Side-chain changes in a nanobody modelled against a Klebsiella Abi family protein

The target is an Abi family protein from Klebsiella pneumoniae, possibly a single domain of it. Its site comprises helical surfaces and the loop between them. All structures and binding effects described here are inferred by computation, and none has been measured.

Target sequence: MSDLIPYQKPYQSSSDLCQKLQRDGLTIADVDNARKVLERCSYYRFKAYLIPFRDEATRRYYPEATFDKAHELYLFDQELRLLVLN

Starting nanobody (VHH): QVQLQESGGGLVQAGGSLRLSCAASGSTDNILQTGWYRQAPGKEREFVAGIILGIFDRYADSVKGRFTISRDNAKNTVYLQMNSLKPEDTAVYYCAVRKPNGIGVGIGPAGGIDYWGQGTQVTVSS

Backbone model:
């Protein structure tokens, strides 16, 4: 009888997050990759690297802000933290 | 830890140009954000332009199209090219940097700045 139980959608948060980011003005060139990045990273952790690209007063991303630039900042900070821990 | 030295200010006629430099020394390996701010007499310090790692820059609306921020990583120096200057641009210009622990604050308001330069005067005559 397991085939009678509706499959609950297991994970819409990364897709929903990407849609929200785009609504707020963030350019995402490769949505599939962005979803994968958000799935590998906690959104709460990754969100900190999006904040520098967003206007605090309007809560919209600046023109020319992109997911890839925020991801680049994230990778830079992760490498820096590994160096400090040594 | 980080020392910032601005240069390039001075007196210029309206319509003229100046290039400001901000040389950073000390613990510069982990500077994430560098910005230019200005303060005119009797006014609060305001954001002019900012740059993150050389990969993202932003400008105040009042200077868009006239000012350009850039970074020379080899010299740990950030520049502000100021063209088509107006008397309203008259101010002391400050260089400012933010290090990693300030990632949660966007480019813009002065909050969360780790280091400031001493400032350089820009005066634009009409």
């Amino acid at each position: 009888m397991s085939d009678l139980i509706p499959y609950q959608k297991p994970y819409q948060s990364s897709s929903d997050l990407c849609q929200k980011l785009q609504r707020d003005g963030l350019t995402i060139a490769d949505v599939d990759n962005a979803r994968k990045v958000l799935e590998r990273c906690s959104y709460y952790r990754f969100k900190a690297y999006l904040i520098p690209f967003r206007d605090e007063a309007t809560r919209r991303y600046y023109p020319e802000a992109t997911f890839d630039k925020a991801h680049e900042l994230y990778l830079f900070d992760q490498e820096l933290r590994l160096l400090v821990l040594n | 830890q980080v020392q910032l030295q601005e240069s390039g200010g001075g007196l210029v006629q309206a319509g003229g140009s100046l290039r400001l430099s901000c040389a950073a020394s000390g613990s510069t390996d982990n500077i994430l954000q560098t910005g230019w701010y200005r303060q005119a007499p009797g006014k609060e310090r305001e954001f002019v332009a900012g740059i993150i790692l050389g990969i993202f820059d932003r400008y105040a609306d009042s200077v868009k199209g006239r000012f350009t921020i850039s970074r020379d990583n080899a010299k740990n120096t950030v520049y502000l090219q100021m063209n088509s200057l107006k008397p309203e641009d008259t101010a002391v210009y400050y260089c400012a940097v933010r290090k990693p622990n300030g990632i949660g604050v966007g480019i813009g308001p002065a909050g969360g700045i780790d280091y400031w330069g001493q400032g350089t005067q820009v005066t634009v005559s009409s």

Numbering runs sequentially along each chain, without an antibody scheme. The target's helices present A48, Y49 and I51, along with K69, E72, L73, F76, D77 and L80, while its loop carries P52 to E56 and Y62 to A65. In the binder, positions 29–33 belong to the CDR1 region, 52–58 to CDR2 and 100–114 to CDR3. Every change is a binder change, and each mutant is compared with the template, the best design up to that point.

1. As I read the prediction, I103E+V105I makes little difference to binding, and the template stays. Binder I103 packs against target Y49 and D77, whereas glutamate holds no steady contact. Binder I105 now reaches Y49, and binder Q33 meets target P52, which may compensate.

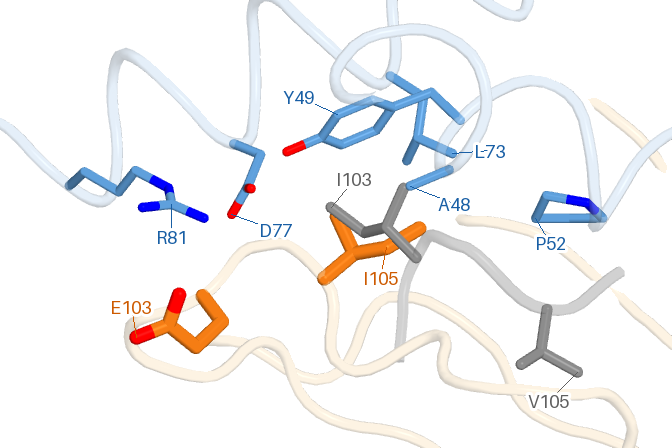
I103E+V105I near target Y49, P52 and D77, with old side chains gray, new ones orange and target residues blue. Throughout, dashed lines are the polar contacts of just the one model drawn; some don't hold up in repeat predictions, and the text doesn't count them.

2. What L53E+R58M does is reduce predicted binding, leaving no reliable pose, and it is dropped. Binder L53 lies against target L73 and F76, a hydrophobic patch ill suited to a charge. Binder R58 hydrogen-bonds to target Y62, which methionine cannot readily reproduce. Either change could be responsible.

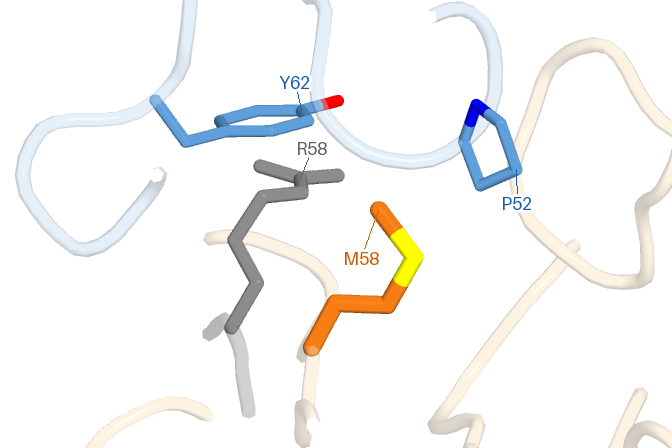
R58M beside target P52 and Y62.

3. Checked in silico, G106S looks like an upgrade and becomes the template. Glycine only grazes target P52, but serine hydrogen-bonds to the backbone of target R54. Binder G104 and I107 also gain backbone hydrogen bonds with target A48 and P52, respectively, suggesting that the small hydroxyl settles this whole stretch of CDR3.

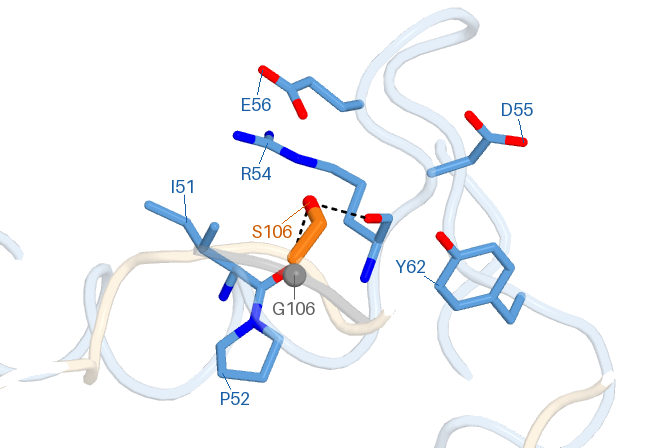
G106S beside target P52, R54 and E56.

4. On my reading, L32M+R58V is a large predicted loss and is set aside. Binder L32 rests on target L73, and binder R58 bonds to target Y62. Valine is short and cannot make that bond, although without a dependable pose its effect cannot be separated from methionine's.

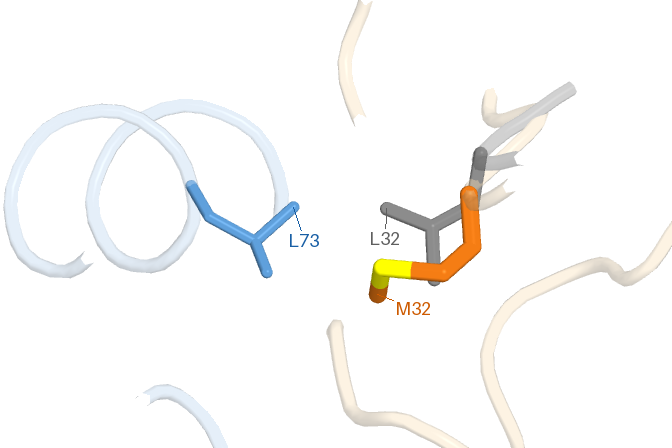
L32M near target L73, overlaid on the template's pose.

5. The effect of D29N+I52F+I103L+I107V is to weaken predicted binding sharply, so the template stands. Binder D29 has no stable partner, but I52 packs against target P52 and F53, I103 against A48, Y49 and D77, and I107 against Y62. Phenylalanine may crowd position 52, though the mutant yields no trustworthy pose to show this.

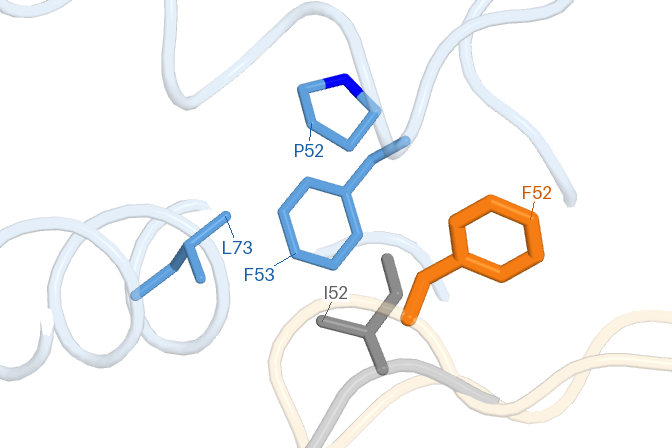
I52F near target P52, F53 and L73, overlaid on the template's pose.

6. In the model, V105R+P109S appears to improve binding, and both changes are carried forward. Binder S109 hydrogen-bonds to target E56, which proline only brushed. Arginine, like the valine it replaces, scarcely meets target I51 and P52, and binder R58 loses its bond to target Y62. The new serine bond may help, but neither change is tested alone.

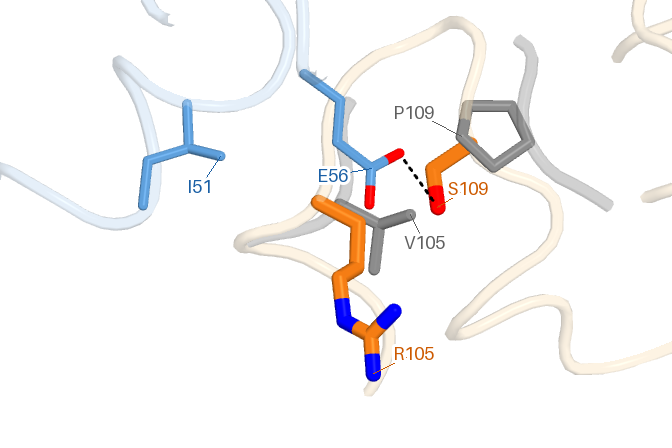
V105R+P109S beside target I51 and E56.

7. I read I55K as a predicted loss for binding, and isoleucine is retained. It packs against target K69 and E72, whereas lysine forms a salt bridge with E72. An exposed ion pair may not repay the lost packing, especially with the positive K69 nearby.

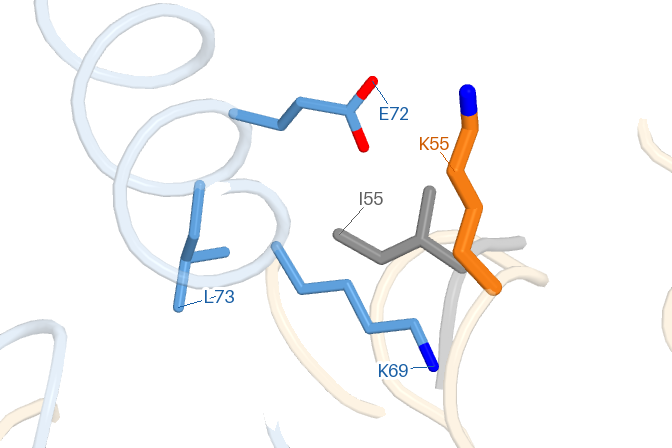
I55K beside target K69, E72 and L73.

8. What I52A+L53K does is lower predicted binding greatly, with no credible pose, and it is discarded. Binder I52 contacts target F53 and L73, and binder L53 contacts L73 and F76. Alanine removes nonpolar bulk and lysine adds charge, both plausibly harmful on this hydrophobic surface.

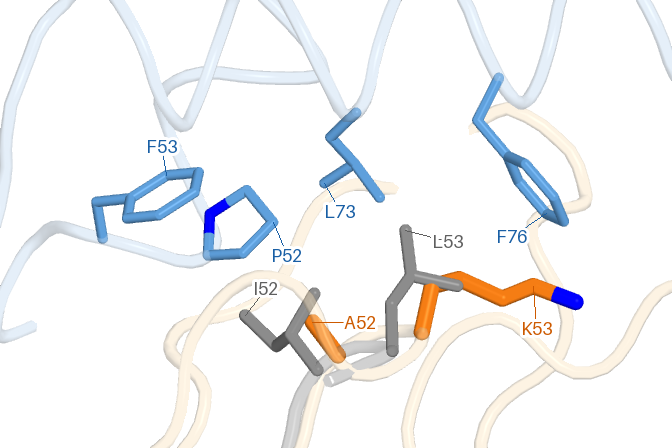
I52A+L53K near target F53, L73 and F76.

9. Assessed computationally, I31V+R58L+S106T+G108T looks like a downgrade and is not kept. Binder L58 still lies on target Y62 but lacks arginine's salt bridge with target E64. Binder T106 keeps contact with target E56 but loses serine's bonds to R54 and Y62, and binder S109 releases E56. Positions 31 and 108 contribute little contact, so the polar losses seem the likelier cause.

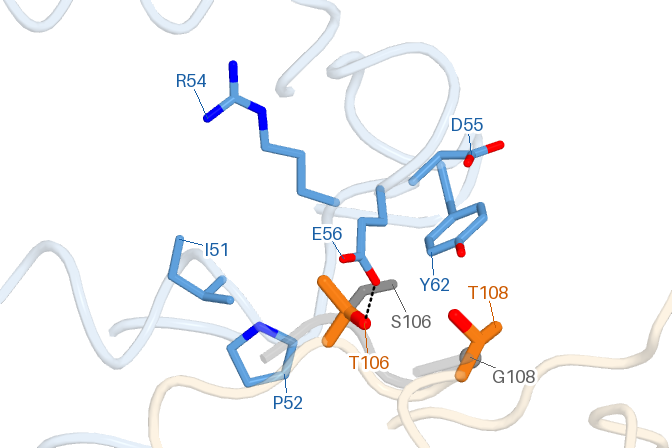
S106T+G108T beside target R54, E56 and Y62.

10. As I interpret the model, I31T+G104V is a loss for binding, and the template holds. Binder position 31 gives up only a faint touch on target F76. Binder V104 packs on target P52, but glycine's backbone bond with target A48 disappears, as does the S109 bond to target E56. New contacts from binder P100 to target L80, and from S106 to E56, apparently do not compensate.

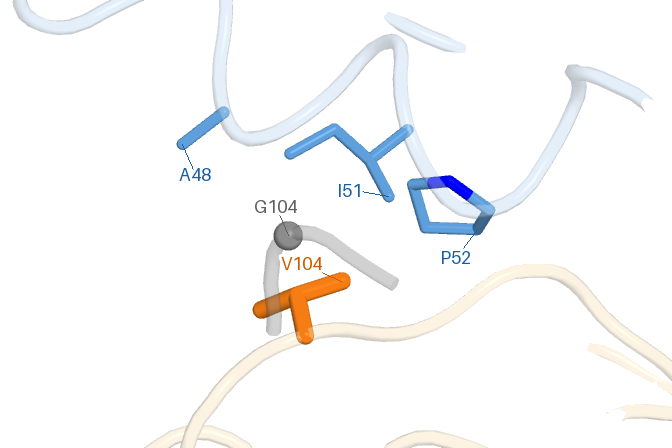
G104V beside target A48, I51 and P52.

11. The effect of P100F+I103L is to strengthen predicted binding, making this mutant the template. Proline hardly reaches target D77, whereas phenylalanine spreads across target L73, F76, D77 and L80. Binder L103 preserves the contacts with target A48 and Y49. The ring is the likely, though not isolated, contributor, and the gain survives the loss of binder L32's contact with F76, I55's with K69 and G104's bond with A48.

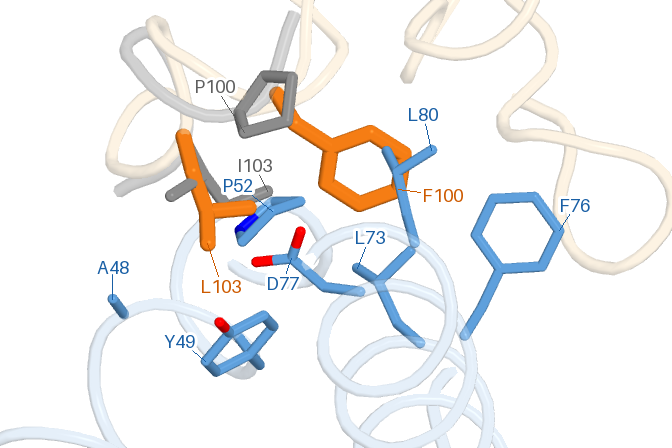
P100F+I103L against target A48, Y49, L73, F76, D77 and L80.

12. Checked in silico, S106K+I107M looks like a severe downgrade and is dropped. Binder K106 forms a salt bridge with target E56 but gives up the bonds to R54 and Y62, while binder M107 loses the backbone bond with target P52 and most contact with Y62. The pose shifts, parting binder R58 from target E64 and S109 from E56. Long side chains may fit poorly against this loop.

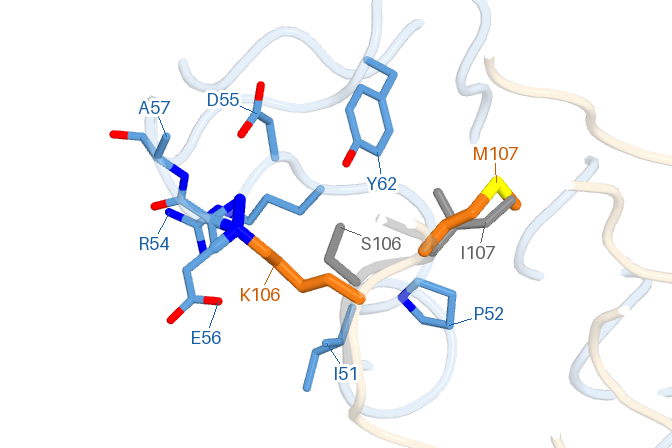
S106K+I107M beside target P52, R54, E56 and Y62.

13. By my reading, G104E is a predicted loss, and glycine stays. It lightly touches target A48 and I51, and glutamate brushes only I51, while binder I52 regains target F53. These contacts explain little. Together with the valine mutant, the result may reflect a need for glycine's backbone freedom.

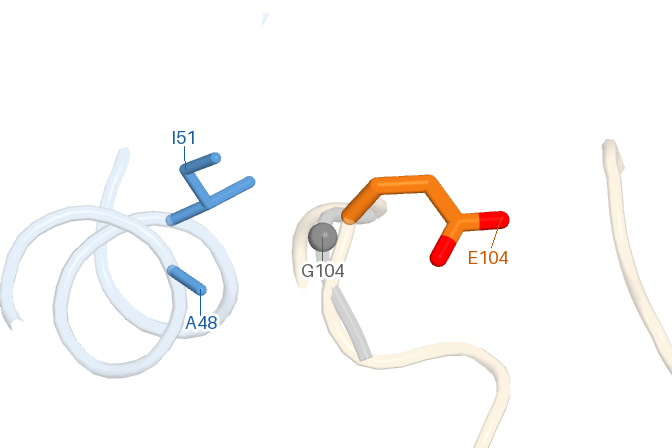
G104E beside target A48 and I51.

14. What I52T+S106N does is cut predicted binding markedly, so it goes no further. Threonine makes binder position 52 more polar against target L73, and asparagine may be too large to repeat serine's bonds to target R54 and Y62. No reliable pose emerges to distinguish these explanations.

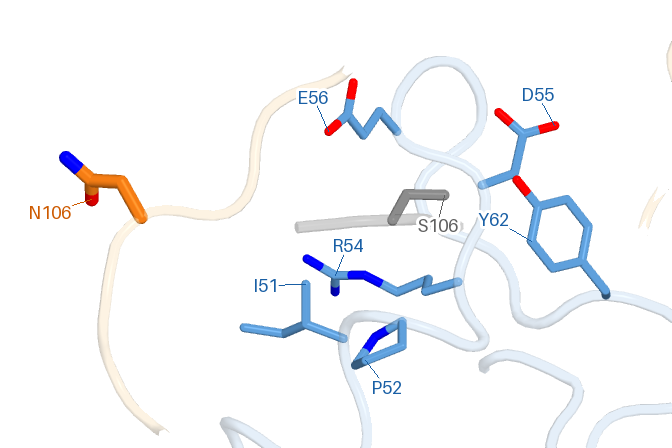
S106N near target R54, E56 and Y62, overlaid on the template's pose.

15. In the model, I52K+F56P appears far weaker, lacks a convincing pose and is set aside. Binder F56 sits among target F53, Y62, E64, A65 and K69. Proline removes that aromatic ring and constrains the backbone, while lysine would put a charge beside target L73.

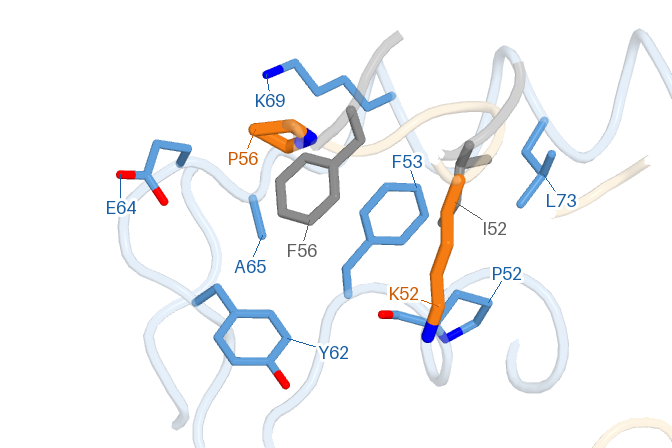
I52K+F56P near target F53, Y62, K69 and L73, overlaid on the template's pose.

16. I take F56R+R58S+G104A+R105W to be a large predicted loss, and the template is unchanged. Binder positions 104 and 105 make only glancing contacts, but the other changes remove the F56 ring and R58's salt bridge with target E64. Those are the natural suspects, although the pose is too uncertain to assign blame.

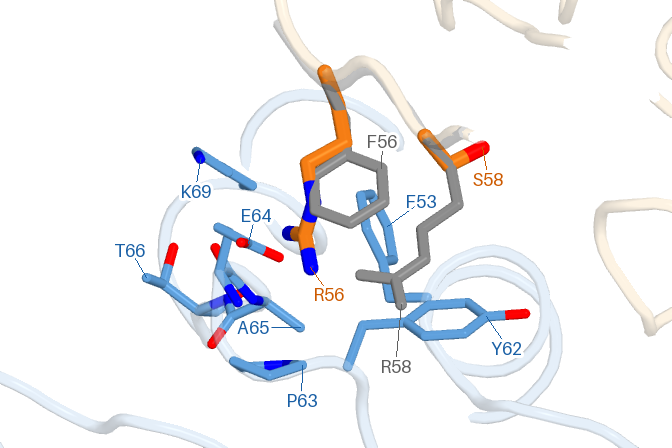
F56R+R58S near target F53, Y62 and E64, overlaid on the template's pose.

17. The effect of F56W+R105M is to reduce predicted binding steeply, and it is not adopted. Binder W56 keeps most of phenylalanine's partners but loses target Y62, and binder R58 loses its bridge to target E64, although I55 regains target K69. The larger ring may disturb the fit. Methionine also removes a positive charge near target E56, which could contribute.

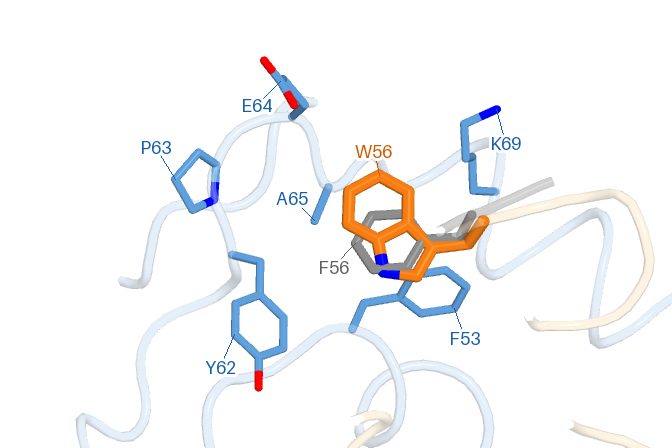
F56W among target F53, Y62, E64, A65 and K69.

18. Assessed computationally, I52T+R58Y looks like a major downgrade and is discarded, with no dependable pose. Tyrosine could in principle lie against target Y62 but cannot form a salt bridge with target E64. Threonine again reduces the nonpolar surface facing target L73.

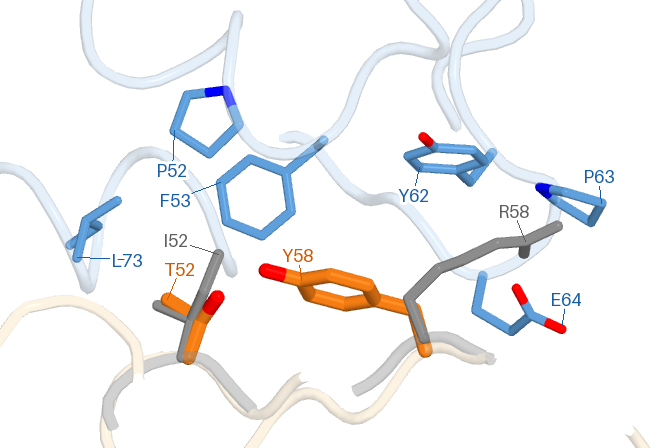
I52T+R58Y near target Y62, E64 and L73, overlaid on the template's pose.

19. As I read the prediction, D29S+N30G+G54S+D114N is a gain for binding and becomes the template. None of these positions makes firm contact before or after. Elsewhere, binder R105 forms a salt bridge with target E56 as S109 lets go, and binder I52 and I55 regain target F53 and K69. Removing aspartates may suit a site rich in acidic residues, but any effect appears indirect.

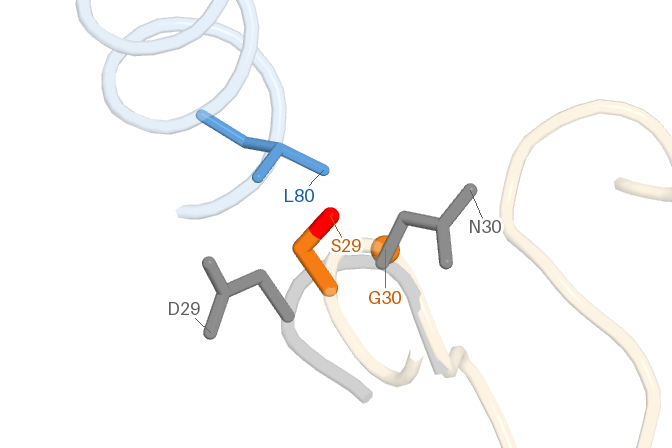
D29S+N30G near target L80.

This last mutant is the best design overall, with a confidently modelled interface and far better predicted binding than the start. It carries D29S+N30G+G54S+P100F+I103L+V105R+G106S+P109S+D114N.

Final sequence: QVQLQESGGGLVQAGGSLRLSCAASGSTSGILQTGWYRQAPGKEREFVAGIILSIFDRYADSVKGRFTISRDNAKNTVYLQMNSLKPEDTAVYYCAVRKFNGLGRSIGSAGGINYWGQGTQVTVSS

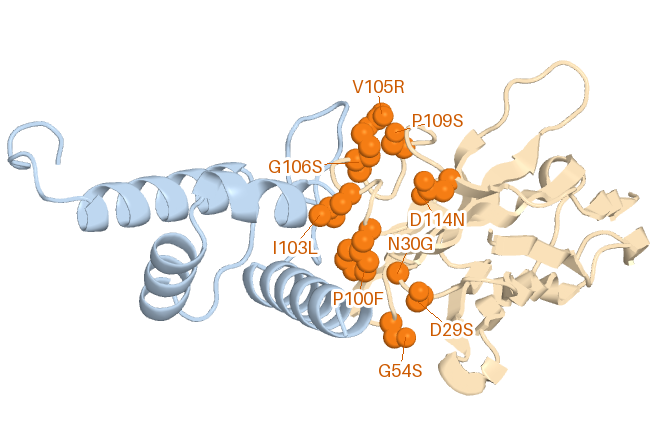
The final complex, with the target pale blue, the binder pale orange and side chains that differ from the start as orange spheres.

The predictions favor a binder that covers the target's hydrophobic F53, L73, F76 and L80 with aliphatic residues at 32, 52 and 53 and phenylalanine at 100. They also favor phenylalanine at 56 between target F53, Y62 and A65, isoleucine at 55 against K69 and E72, and leucine or isoleucine at 103 against A48 and Y49. Along the target's loop, the preferred arrangement is a small serine at 106 bonding to R54 and Y62, isoleucine at 107 with its backbone paired to P52, and arginines at 58 and 105 facing E64 and E56.

The modelled results argue against charged or polar residues at 52 and 53, anything larger than serine at 106, and replacing F56, R58 or G104, although much of this evidence comes from combined changes. They also caution against trading close packing or well-placed hydrogen bonds for a new salt bridge.